Changes to a nanobody against a Wolinella succinogenes protein

The target is the BFD-like [2Fe-2S]-binding domain-containing protein from Wolinella succinogenes.

Target sequence: MFDPHHRVLDRIVCECGGKTTREAIVIFQNTSLPFRKAKKLVTGCDRVCCRKALEKLFDMSFYGEFDLDEIERLLG

Starting nanobody, numbered sequentially along the chain: QVQLQESGGGLVQAGGSLRLSCAASERTFSIPAMGWFRQGPGKEREFAAAINWRSGRTYYADSVKGRFTISRDNDKNTVYLQMNSLKPDDTAVYYCAALRIWVVGSWNIEELYDYWGQGTQVTVSS

Predicted starting complex, target first:
């Protein structure tokens, strides 16, 4: 079940871009780019930081089915 | 920043019809879904109807199903709510809302709607 108040939604997903998890979901749901390019819209850089969490979030965003606890675990 | 403006509210006799409109202020903002919530006197705000912008799929509260029809005009960034067979119990302030994050099965979860209009009053007299 998606919890709109889950603390991870307001957490910065990668220091590189300064985007929250919530903002990343919005970006991913508003692009048709493949993950590699869509990730750069969130991070603004080519770093591999947070890749595992972002790749999972991208897949979740595509299907509209979220496990925010898993994203929180992947972000550490 | 998205601003939503409702219109079309008013006073109508039971059995009558009204059509509400909600225009979004910015065409470049992507809105996965838009919907209508309503708040009757002394009641909590409740879901009425929503439409997925891309697919056109519609969702209704049981209390309005068959009487209300939600539709969209992509060119005008506008959502409509056609309300037929109105009852006094439909009296409420009707709020247009826009969903920023699309979640399967959660179209009626108020907390997922980040943008809200000011509301338009609908009064149904007996």

All structures and binding changes here are computed predictions, not experimental observations.

Round 1 builds the I101→E and Y113→V variant, in CDR3, from the starting design. It is predicted to be a much weaker binder. I101 rests against target I25, V26 and F66, while Y113 has no lasting contact. The variant finds no reliable pose, plausibly because glutamate brings a charge into that hydrophobic patch. The starting design remains the running best.

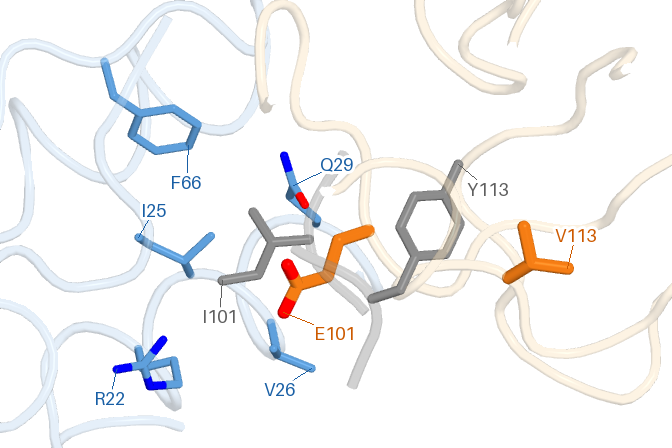
I101→E and Y113→V with target I25, V26 and F66, showing old side chains in gray, new ones in orange and target residues in blue. Only one of the repeated predictions is pictured each time, with dashes for its possible hydrogen bonds; the discussion ignores those that don't recur across predictions.

Round 2 pairs I101→M with L112→K, and the variant is expected to lose affinity. L112 lies against target F2 and P4, a nonpolar surface that probably suits lysine poorly. Methionine is hydrophobic but lacks isoleucine's branched shape. The placement becomes uncertain, and either change could be responsible.

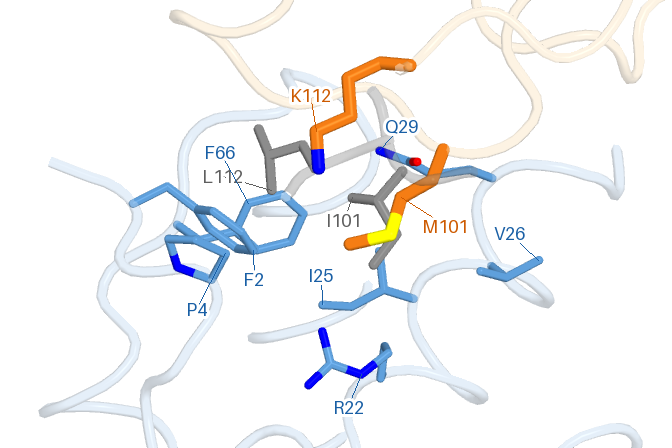
I101→M and L112→K with target F2, P4, I25, V26 and F66.

In round 3, swapping V104→N and S106→Q into CDR3 boosts predicted binding. N104 keeps valine's backbone-to-backbone hydrogen bond with target G64 and adds a bond to E65. Where S106 had no stable contact, the longer Q106 reaches target M1 and F2 and bonds to the F2 backbone. Nanobody R54 also gains a bond to the target T31 backbone, and I101 trades target V26 for F2. Both new amides may help, and the pair joins the running best.

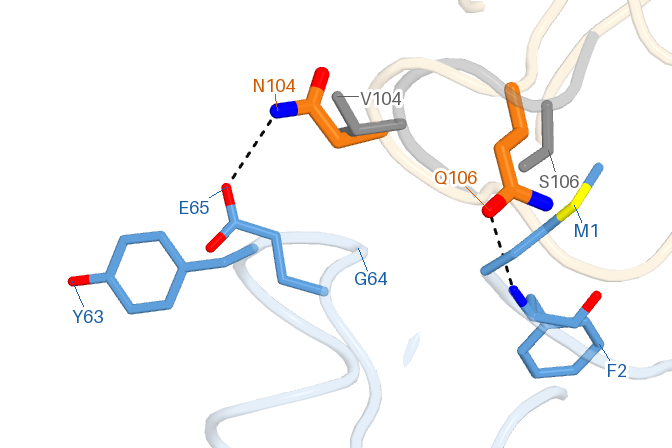
V104→N and S106→Q with target M1, F2, G64 and E65.

Round 4 builds the S30→V variant, in CDR1, from the running best. It is predicted to bind neither more nor less strongly. Both side chains touch target N30, so the serine hydroxyl seems dispensable here. S30 stays.

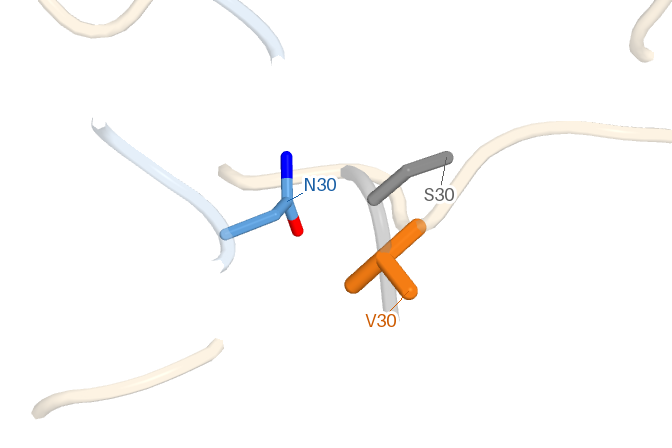
S30→V with target N30.

Round 5 tries W102→N with Q106→Y, and the variant is expected to lose much of its affinity. W102 makes a backbone hydrogen bond with target Q29, and Q106 holds target M1 and F2. No convincing pose emerges. Losing the large indole may reshape CDR3, or tyrosine may fail to replace glutamine's bond.

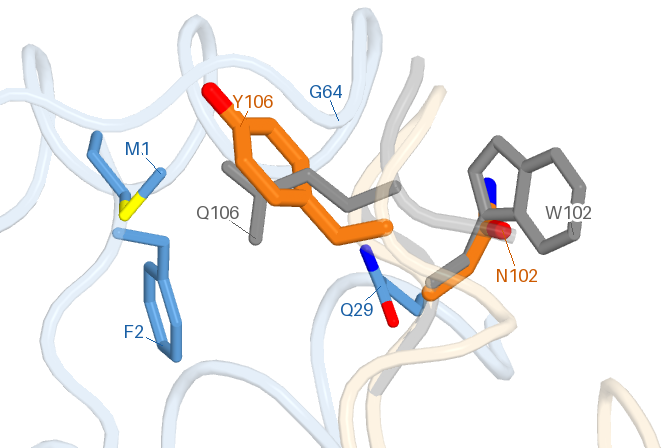
W102→N and Q106→Y with target M1, F2, Q29 and G64.

In round 6, S30→V and P32→I together severely impair predicted binding. S30 touches target N30, and P32 only grazes target Q29. The variant cannot be placed reliably, and these light contacts do not explain why. S30→V is tolerated alone, which leaves either P32→I or the combination.

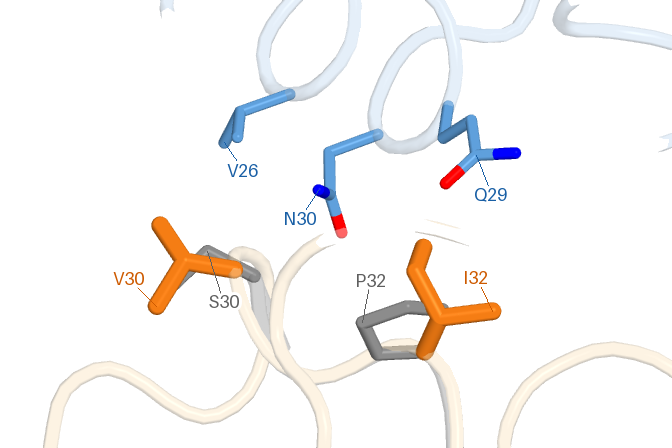
S30→V and P32→I with target V26, Q29 and N30.

Round 7 builds the N104→Y and L112→V variant, predicted to be a far weaker binder. N104 bonds to target G64 and E65, and L112 sits on target P4. The variant has no dependable pose. A bulky ring may crowd the close backbone pairing, while valine may be too short for P4.

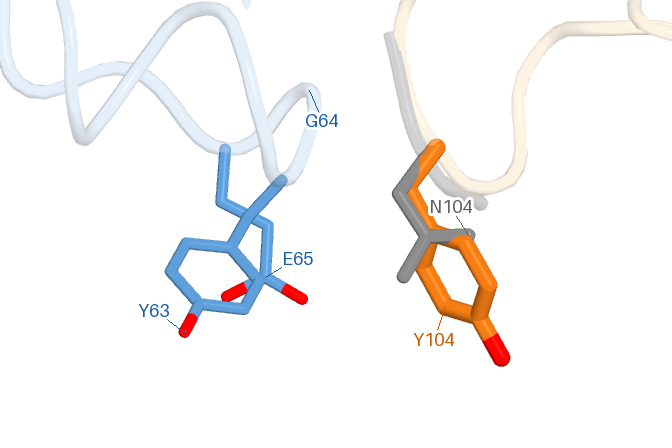
N104→Y with target Y63, G64 and E65.

Round 8 tries F29→L in CDR1, and the variant is expected to keep about the affinity of the running best. Neither side chain holds a contact with the target, which fits the unchanged result. F29 stays.

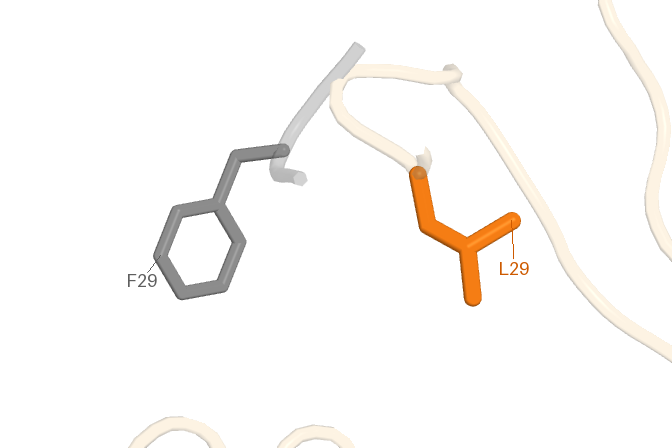
F29→L, with no target residue close enough to draw.

In round 9, F29→L with I101→A sharply impairs predicted binding. I101 is nestled among target F2, I25 and F66, and the variant has no settled pose. Since F29→L alone is neutral, the likelier cause is alanine leaving that hydrophobic patch unfilled.

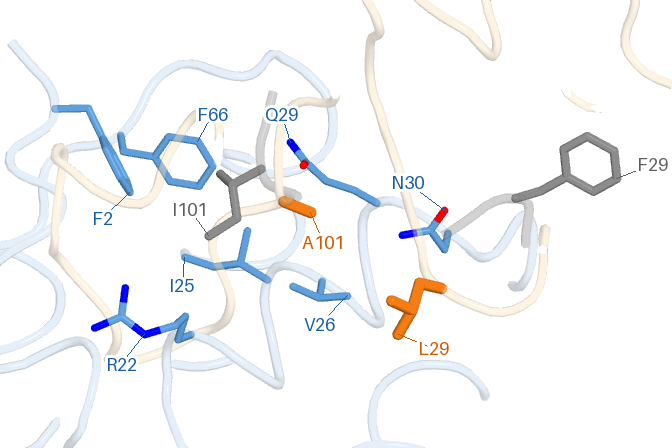
I101→A and F29→L with target F2, I25, V26 and F66.

Round 10 builds the R100→S and L112→I variant, in CDR3, and it is the weaker binder in the prediction. Position 100 only brushes target V26 and Q29, before and after. I112 loses leucine's contact with target P4, suggesting that shape matters there as well as hydrophobicity, though R100→S may contribute.

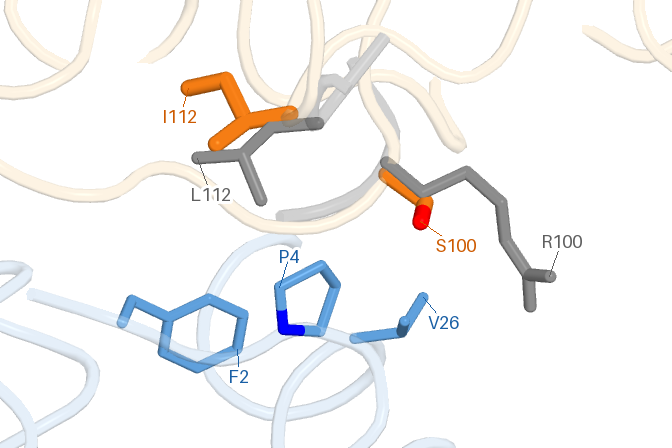
R100→S and L112→I with target F2, P4 and V26.

Round 11 combines F29→L with R54→Y in CDR2, and the variant is expected to lose affinity. Position 29 stays clear of the target. R54 bonds to the backbone of target Q29 and T31, whereas Y54 bonds to target N30 instead. Nanobody W102 gains contact with target Y63, apparently too little compensation. Arginine's long reach and multiple donors probably suit this stretch of backbone better.

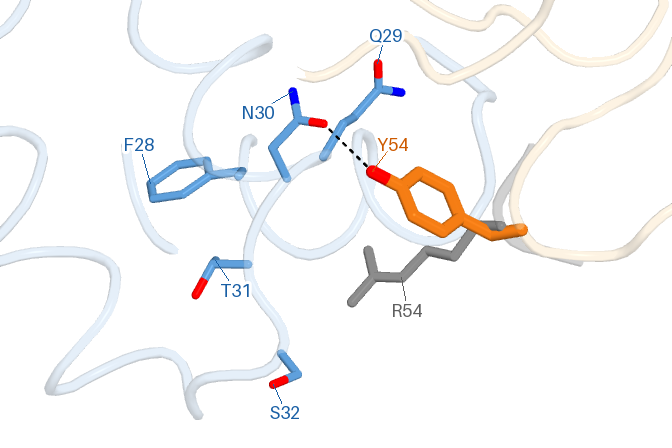
R54→Y with target Q29, N30 and T31.

In round 12, F29→S with I101→R greatly impairs predicted binding, and the pose becomes unreliable. Arginine puts a long, charged side chain where isoleucine meets target F2, I25 and F66, likely another poor fit for this patch. F29 has no steady target contact, but serine could unsettle CDR1.

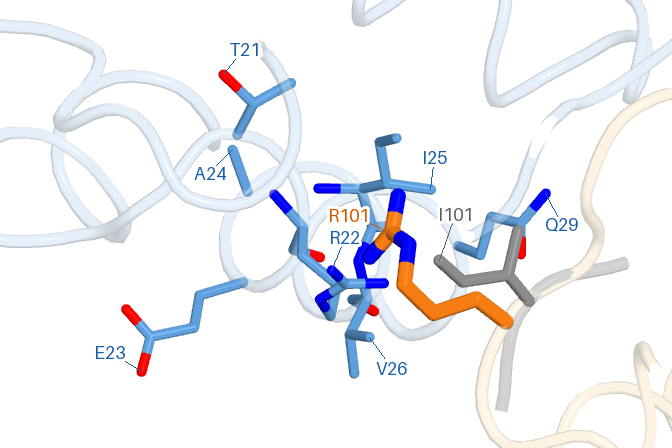
I101→R with target R22, I25, V26 and Q29.

Round 13 builds the P32→I variant from the running best. It is predicted to be a much stronger binder. Isoleucine presses against target Q29, which proline hardly reaches, and removing proline may also free the CDR1 backbone. Nanobody N104 loses its bond to target E65, so that bond appears optional. The loss in round 6 thus seems to belong to the combination with S30→V, a warning that effects need not add. I32 joins the running best.

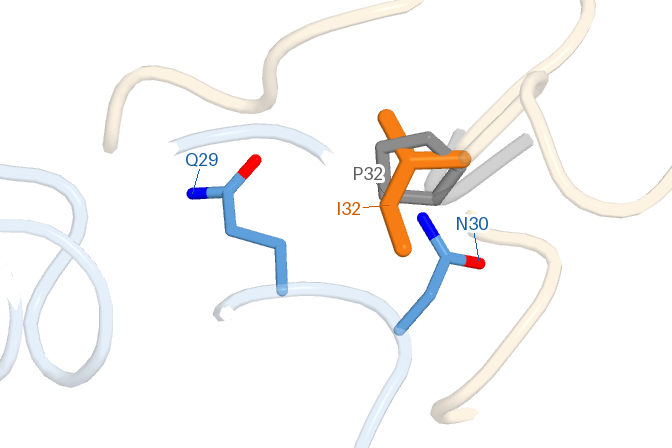
P32→I with target Q29 and N30.

Round 14 tries R100→D with N104→H, and the variant is expected to lose a great deal of affinity. R100 sits near the like charge of target R22, so aspartate might seem welcome, yet no credible pose results. Histidine may disturb the backbone pairing with target G64, as tyrosine may in round 7, or CDR3 may depend on R100.

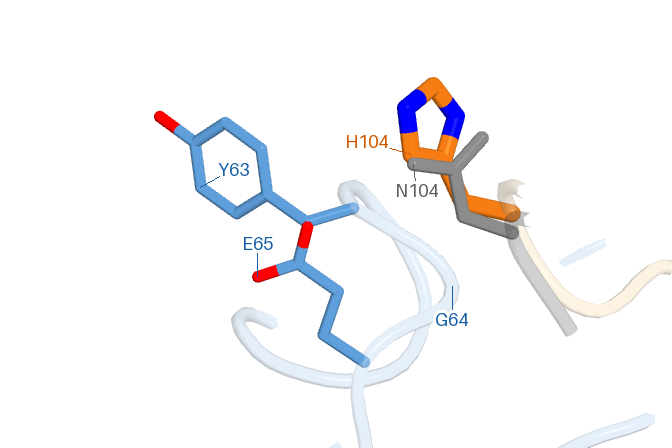
N104→H with target Y63, G64 and E65.

In round 15, I32→V with I109→R boosts predicted binding. The smaller V32 only skims target Q29 and N30. In CDR3, I109 scarcely reaches target M1, whereas R109 lies along it and bonds to the target F2 backbone. Nanobody I101 loses contact with target F2. The new bond is a plausible source of the gain, although neither change is isolated. Both are carried forward.

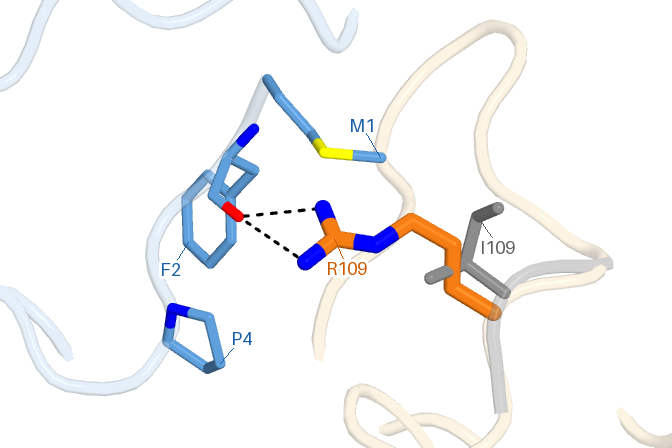
I109→R with target M1, F2 and P4.

Round 16 builds the V32→N and L112→V variant, predicted to bind more weakly. N32 forms hydrogen bonds to target Q29 and N30, but V112 keeps only a faint touch of target F2, where leucine covers F2 and P4. Nanobody I101 trades target V26 for F2. The lost nonpolar contact may outweigh the new bonds, which must also compete with water.

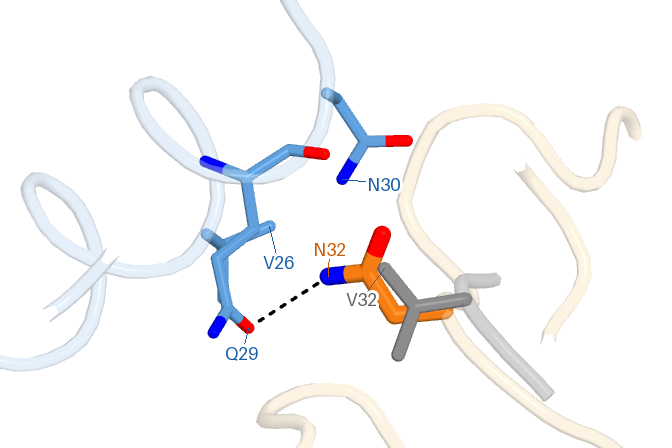
V32→N with target V26, Q29 and N30.

The best design overall comes from round 15. It carries P32→V, V104→N, S106→Q and I109→R, has a confidently modelled interface, and is predicted to bind far better than the start.

Final sequence: QVQLQESGGGLVQAGGSLRLSCAASERTFSIVAMGWFRQGPGKEREFAAAINWRSGRTYYADSVKGRFTISRDNDKNTVYLQMNSLKPDDTAVYYCAALRIWVNGQWNREELYDYWGQGTQVTVSS

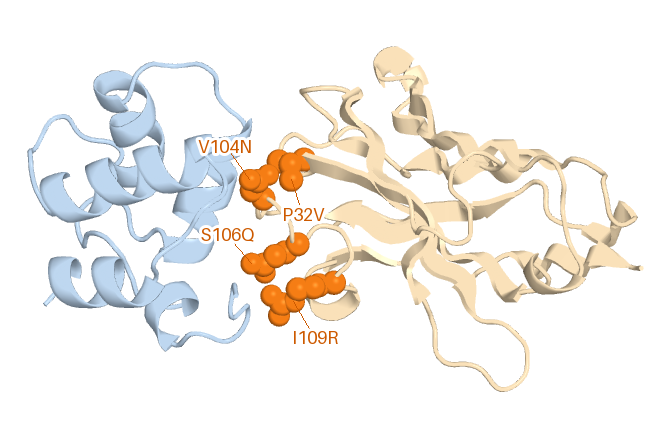
The final complex, with the target in pale blue, the nanobody in pale orange and side chains that differ from the start as orange spheres.

Against this target, the predictions favor a hydrophobic CDR3 center: I101 on target I25, V26 and F66, V103 on target F2 and F66, and L112 on target F2 and P4. Around it they favor hydrogen bonds, largely to the target's backbone. Long donors, Q106 and R109, reach target F2, compact N104 pairs with target G64, and R54 and W102 bond to target Q29. At nanobody position 32, they favor isoleucine or valine, with S30 retained.

The predictions disfavor charge or a different shape at nanobody positions 101 and 112, rings at 104, tyrosine at 54 or 106, and replacing R100 or W102. Each of these cautions comes from paired changes, so none is settled for a single residue.